# Editing a nanobody against an Acinetobacter immunity protein

The binder covers a surface of strands, helices and loops on the Immunity protein 35 domain-containing protein from Acinetobacter gyllenbergii. All structures and outcomes here are model predictions, untested by experiment.

Target sequence: MKNISLDTAKEIIETKLTKISKESGEKCVIASIHELKDDRWIFGYNTEAFIKYNKISHCLAGNIPFFVSKTGELRHLTNDEYNSFLKKEN

Starting nanobody: QVQLVESGGGLVQAEGSLRLSCLVSGDGFLAFNQGWYRQAPGKQREFVARILFFINIKYADSVRGRFTISKDNSKKTLYLQMGSLQPEDTAVYYCRLEGKDPYWGQGTQVTVSS

Modelled complex:
């Protein structure tokens, strides 16, 4: 089984965000990329209005990041996984 | 390649304010972890503030309530607004981005006189 590239992982997320955008009526974009070792990724997202144009009133809350596996499986982070990142010292 | 350029440091009197800027090249501004660290003479580099996943902010206890981290995506710039500055805030301030690997700026000196 071949590992996917970052570009492929981005395409998977962008397809998902297109669906979220249509359902919510507000365009969503990739806001952050965390490349894990072993060709795995965590993608944060938020509205284009907030990310690109600094419209703070459009900032989503509670939008848990997506995880993409090395073979292209897509899921949200669990709350425990997300909270672990939030508590981590830099 | 990612490049980070800090600016906005200088000499300021106690209780004064400064705003630091970190200009980010390329796609480095999508890094999931973006923050500020500082290093006083003879001390280890220490955490000041960071933003995770674009919105989740954490501050070191010593700066909470006095410093504000923020970003402007249109300018690809990370900011640190520093208020109520004290002599113990004197340090070289570094911005740091981590996506896959960490990248550091060259630093900007902040000196707070009494």
């Amino acid at each position: 089984m071949k590992n996917i590239s970052l570009d492929t992982a981005k395409e998977i997320i962008e397809t998902k965000l297109t669906k979220i955008s249509k359902e919510s009526g507000e365009k969503c974009v990739i806001a952050s990329i965390h490349e894990l070792k072993d060709d795995r990724w965590i993608f944060g997202y938020n509205t284009e209005a907030f990310i690109k144009y600094n419209k703070i009133s459009h900032c989503l809350a509670g939008n848990i990041p997506f995880f993409v596996s090395k073979t292209g499986e897509l899921r949200h982070l669990t709350n425990d996984e997300y909270n672990s990142f939030l508590k981590k010292e830099n | 390649q990612v490049q980070l350029v800090e600016s906005g440091g200088g000499l300021v009197q106690a209780e004064g304010s400064l705003r630091l800027s970190c200009l980010v090249s390329g796609d480095g501004f999508l890094a999931f972890n973006q923050g500020w660290y500082r290093q006083a003479p003879g001390k280890q580099r220490e955490f000041v503030a960071r933003i995770l996943f674009f919105i989740n902010i954490k501050y070191a206890d010593s700066v909470r309530g006095r410093f504000t981290i923020s970003k402007d995506n249109s300018k690809k710039t990370l900011y640190l607004q520093m208020g109520s500055l004290q002599p113990e805030d004197t340090a070289v301030y570094y911005c740091r981005l981590e996506g896959k690997d960490p990248y550091w700026g060259q630093g900007t000196q902040v000196t707070v006189s009494s």

Residues are numbered sequentially along each chain, without an antibody numbering scheme. At the start, CDR1 pairs with the target's backbone at I33, CDR3 meets target H34 and E35, and CDR2 lies over nonpolar residues including target F50, Y82, F85 and L86. Each candidate edits the incumbent, the best binder so far.

## L30S/L52I

The predicted binding outcome for L30S/L52I, compared with the starting design, is a loss. In CDR1, S30 keeps the backbone hydrogen bond to target I33 but gives up leucine's packing on A31. In CDR2, I52 holds target L86 but loses F85. Binder R50 also loses its bond to the target's L86 backbone, and binder I55 leaves target F50. Thinner packing may be responsible, though neither edit is isolated.

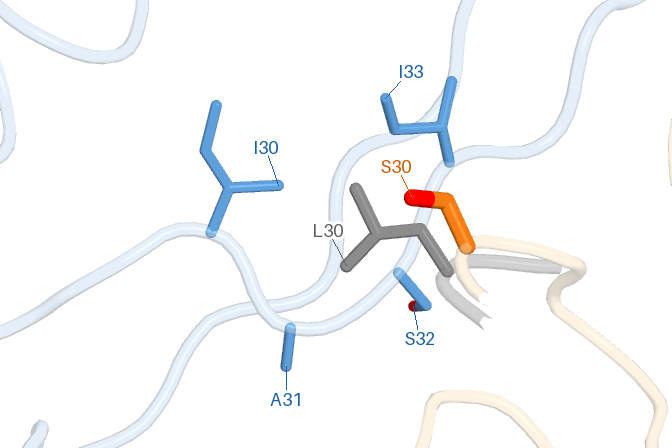
L30S near target A31, S32 and I33, with the old side chain gray, the new one orange and target residues blue. Dashes in these pictures mark polar contacts in a single prediction; the text counts only contacts that most of the models share.

## L52Y

Candidate L52Y has a predicted verdict of impaired binder. Leucine rests against target F85 and L86, whereas the tyrosine variant cannot be placed reliably. A bulky ring may not suit this spot, and the starting design stays.

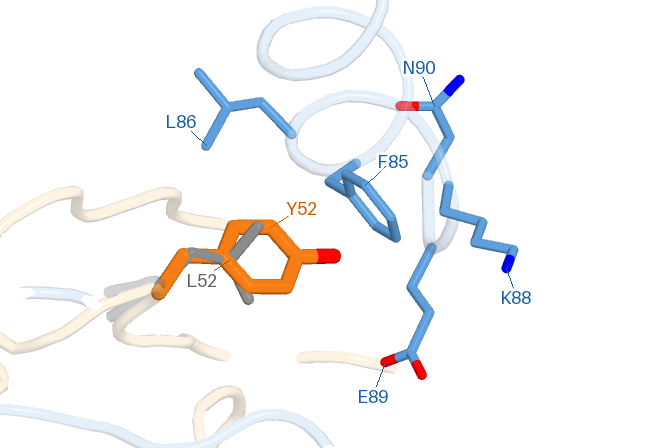
L52Y near target F85, L86 and E89.

## E98K/G99S

Flagging E98K/G99S as predicted to bind far more tightly than the incumbent. In CDR3, E98 has no steady partner, while K98 forms a salt bridge with target E89. S99 retains glycine's backbone bonds to target H34 and E35 and adds a hydrogen bond to the I33 backbone. Binder F32 gains packing on target I33, F85 and E89, although binder N73 loses its bond to target I51.

Replacing a like charge with an opposite one plausibly helps, but the edits share the credit. Both carry forward.

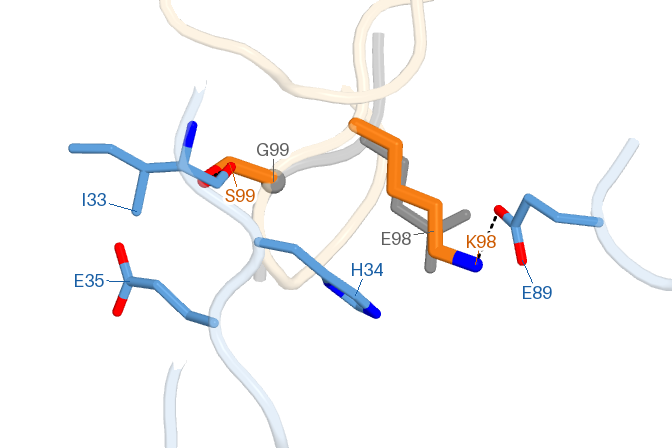
E98K/G99S near target I33, H34, E35 and E89.

## L52I

If L52I is tested, it is expected to come out level with the incumbent. Both isomers pack against target F85, L86 and E89. Binder F53 and F54 gain contact with target S32, and F53 with G44, while binder L30 leaves target A31. The swap looks conservative, and L52 stays.

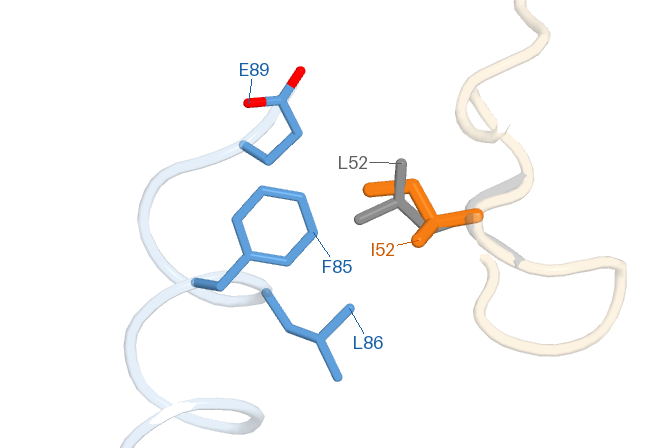
L52I near target F85, L86 and E89.

## R50I/F53V

The R50I/F53V variant is modelled as a much weaker binder than the incumbent. In CDR2, R50 bonds to the target backbone at L86 and E89, and F53 packs among target I42, P65, Y82 and F85. No dependable binding arrangement emerges for the variant. Isoleucine cannot supply arginine's hydrogen bonds and valine fills less space than phenylalanine, so either could be at fault.

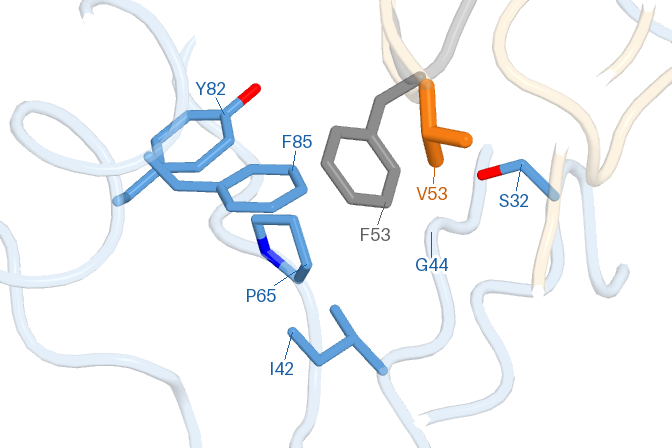
F53V laid onto the earlier design's pose, near target I42, P65, Y82 and F85.

## S99D

For S99D, the computed outcome against the incumbent is a loss. Aspartate keeps the backbone bond to target H34 but loses serine's bonds to I33 and E35. Framework S74 also leaves target Y53. A negative charge beside target E35 is probably unwelcome, and S99 stays.

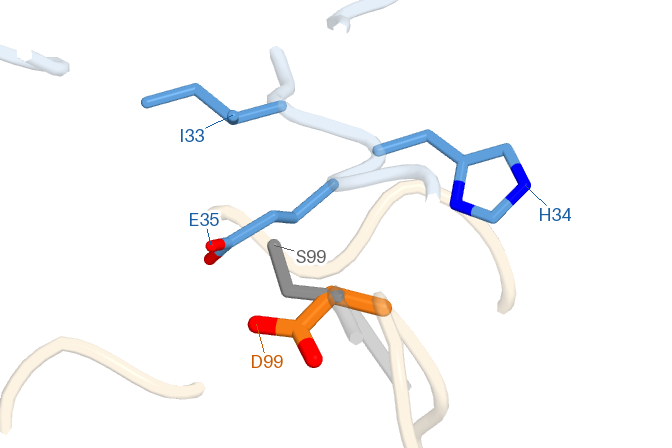
S99D near target I33, H34 and E35.

## R96L/S99E

The predicted verdict on R96L/S99E is a severely impaired binder. CDR3's R96 bonds to the target's N90 backbone, while leucine finds no lasting partner. E99 keeps the backbone bonds to target H34 and E35 and packs on I33 instead of bonding to it. Binder N56 and K58 lose their bonds to target Y82 and K87. Both edits make the binder more negative near target glutamates, a possible shared cause.

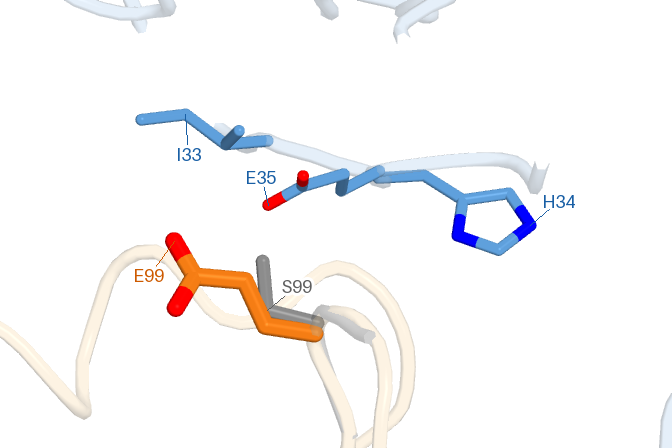
S99E near target I33, H34 and E35.

## S99M

Flagging S99M as probably indistinguishable from the incumbent in predicted binding. Methionine trades the hydrogen bond to target I33 for packing and preserves the backbone bonds to H34 and E35. The serine hydroxyl thus seems dispensable, and the tolerance of a long neutral side chain suggests that charge is aspartate's problem. S99 stays.

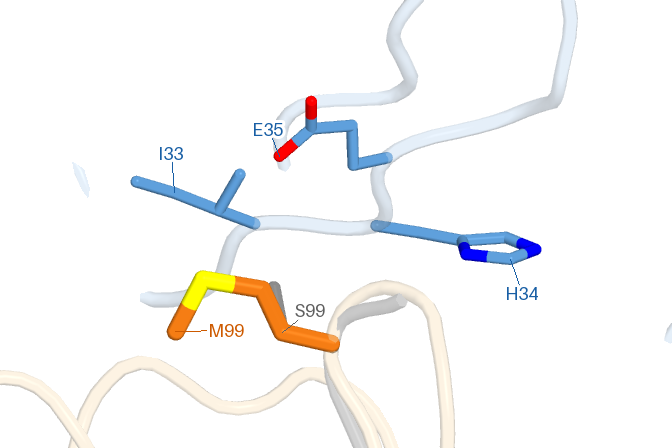
S99M near target I33, H34 and E35.

## F32E/N56K

If tested, F32E/N56K is predicted to fall far behind the incumbent. CDR1's F32 spans target I33, H34, F85 and E89 and pairs with the I33 backbone. Glutamate holds only H34, through packing and a hydrogen bond. In CDR2, K56 packs on target Y82 and L86 but lacks asparagine's bond to Y82. Binder S99 also loses its backbone bond to target E35. Removing the ring may be costly, though lysine could contribute.

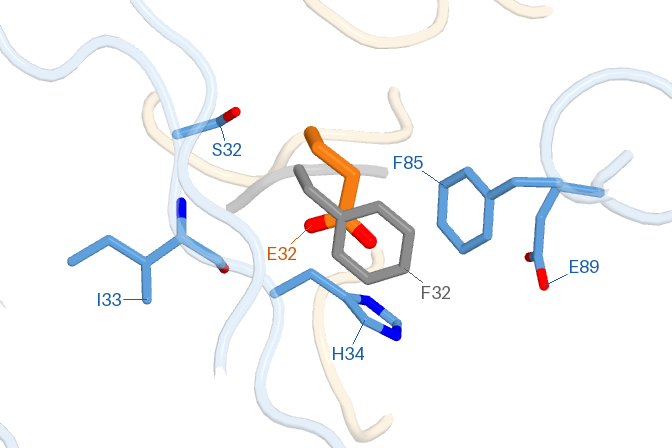
F32E near target I33, H34, F85 and E89.

## F32R

The F32R variant is predicted to be a far weaker binder than the incumbent. Phenylalanine bridges the target's H34 strand and F85 helix, and with arginine the complex has no trustworthy placement. Even with target E89 nearby, a positive charge apparently cannot replace that packing.

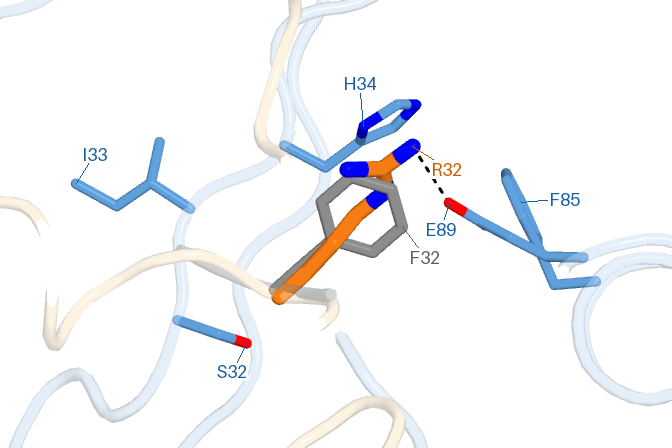
F32R near target I33, H34, F85 and E89.

## L30S/P102V

The modelled binding outcome for L30S/P102V, relative to the incumbent, is a gain. S30 only grazes target A31, S32 and I33, losing leucine's packing and backbone bond. Neither proline nor valine at CDR3 position 102 makes lasting target contact. Binder F32 and S99 lose their bonds to target I33, and binder N73 leaves target I51. Meanwhile, binder F53 gains target G44, and binder F54 gains target S32.

These contacts do not explain the gain, and neither edit can claim it alone. Both carry forward.

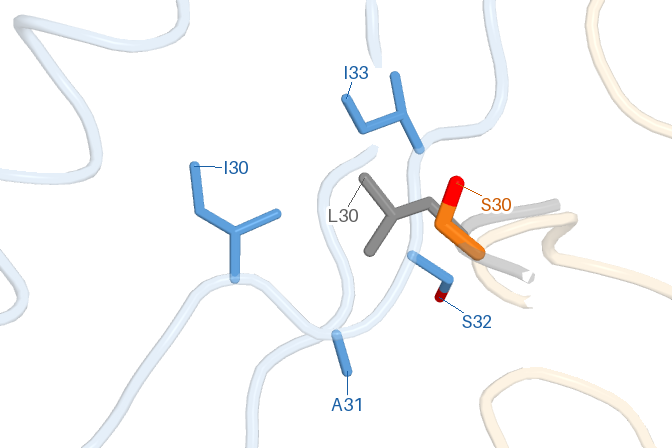
L30S near target A31, S32 and I33.

## F32Q

Candidate F32Q comes back as a greatly impaired binder in the prediction. Glutamine packs on and bonds to target H34 but gives up phenylalanine's contacts with I33, F85 and E89. Binder F53 also leaves target G44. This lone, uncharged edit suggests that losing the ring is damaging in itself. F32 stays.

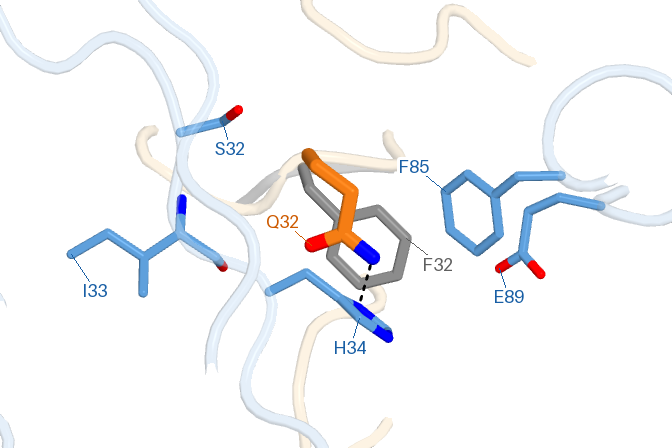
F32Q near target I33, H34, F85 and E89.

## F54W/N56E

Flagging F54W/N56E as expected to bind much more loosely than the incumbent. In CDR2, W54 keeps phenylalanine's packing on target A31 and I51 and bonds to the A31 backbone, but loses S32. E56 retains the bond to target Y82 and packing on L86, and now packs on Y82 too. Binder F53 and S74 leave target G44 and Y53, respectively. Added bulk or charge may be to blame, but the contacts hardly account for so large a drop.

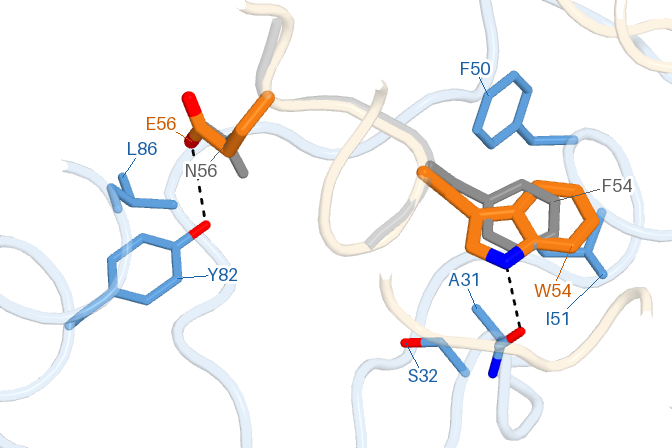
F54W/N56E near target A31, S32, I51, Y82 and L86.

## F32Y/N33A

In a test, F32Y/N33A is expected to trail the incumbent by a wide margin. Y32 keeps packing on target H34, F85 and E89 and adds a bond to E89, but loses I33. In CDR1, N33 bonds to target E89 and the N90 backbone, while alanine holds neither. Binder S30 regains a backbone bond to target I33. Losing asparagine's bonds is a plausible cause, but tyrosine is never tried alone.

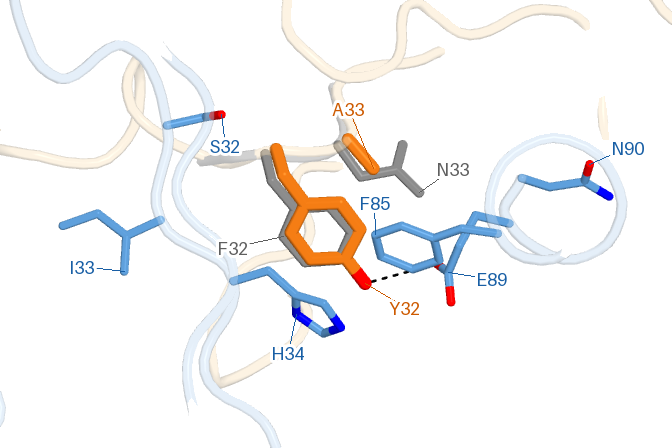
F32Y/N33A near target H34, F85, E89 and N90.

## S30N/L52H

The S30N/L52H variant is computed to bind far more weakly than the incumbent. S30 only brushes the target, while L52 packs on target F85, L86 and E89. The variant's position on the target is uncertain. As with tyrosine, a polar ring at 52 may fit poorly, although N30 cannot be ruled out.

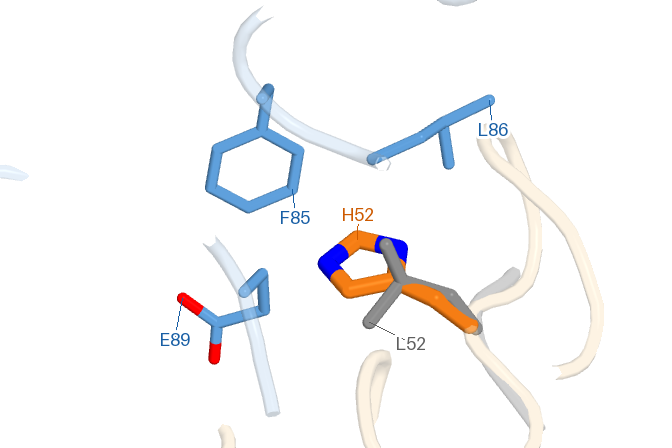
L52H laid onto the earlier design's pose, near target F85, L86 and E89.

## L52I with S30 and V102 in place

The predicted outcome for L52I against this incumbent is a gain. Isoleucine packs on target F85, L86 and E89, just as leucine does. Binder F53 shifts from target F85 to S32, which binder F54 releases. These small changes give no clear explanation. The same edit was neutral earlier, so its value appears to depend on the surrounding sequence. It carries forward.

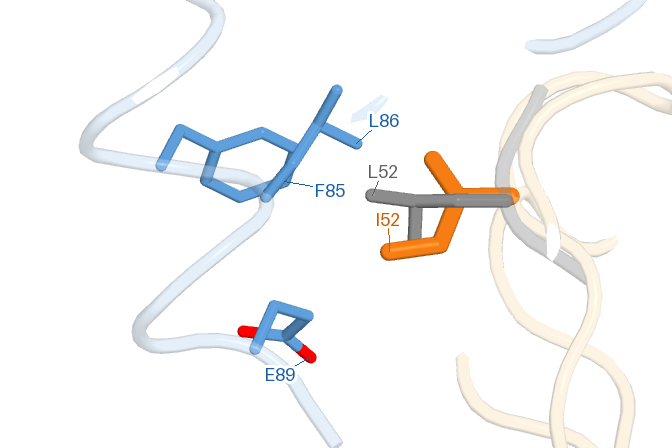
L52I near target F85, L86 and E89.

## The resulting design

The best design overall is L30S/L52I/E98K/G99S/P102V. It has a confidently modelled interface and is predicted to bind far better than the start.

Final sequence: QVQLVESGGGLVQAEGSLRLSCLVSGDGFSAFNQGWYRQAPGKQREFVARIIFFINIKYADSVRGRFTISKDNSKKTLYLQMGSLQPEDTAVYYCRLKSKDVYWGQGTQVTVSS

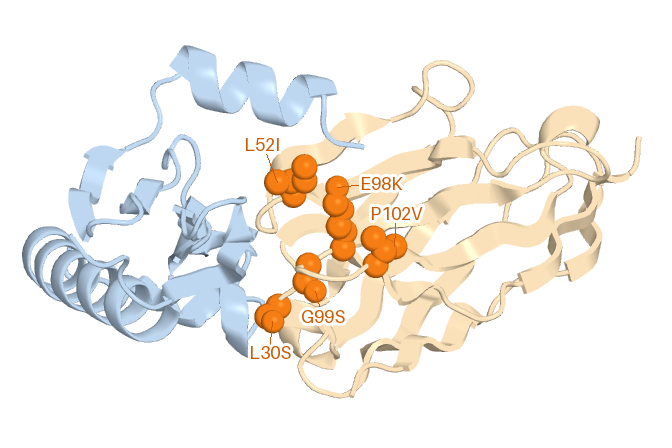
The whole final complex, with the target pale blue, the binder pale orange and side chains that differ from the start as orange spheres.

## What this target wants

The predictions favor a nonpolar core. Binder position 32 wants phenylalanine between target H34 and F85, and position 52 wants leucine or isoleucine against target F85 and L86. Binder F53 covers target I42, P65 and Y82, while binder F54 covers target A31, F50 and I51, though neither is edited alone.

Around the target's C-terminal end, the favored designs offer positive charge and hydrogen-bond donors. Binder K98 pairs with target E89, and binder N33, R50, K58 and R96 bond along the target's K87–N90 stretch and to L86. Support for these comes from contacts and paired edits. Binder position 99 accepts neutral serine or methionine.

The predictions disfavor acids at binder position 99, flexible polar or charged side chains at 32, and polar rings at 52. Charged replacements for binder N56 also fare poorly, though only in pairs. Edits are best judged in context, since L30S and L52I lose together at the start yet both belong to the best predicted design.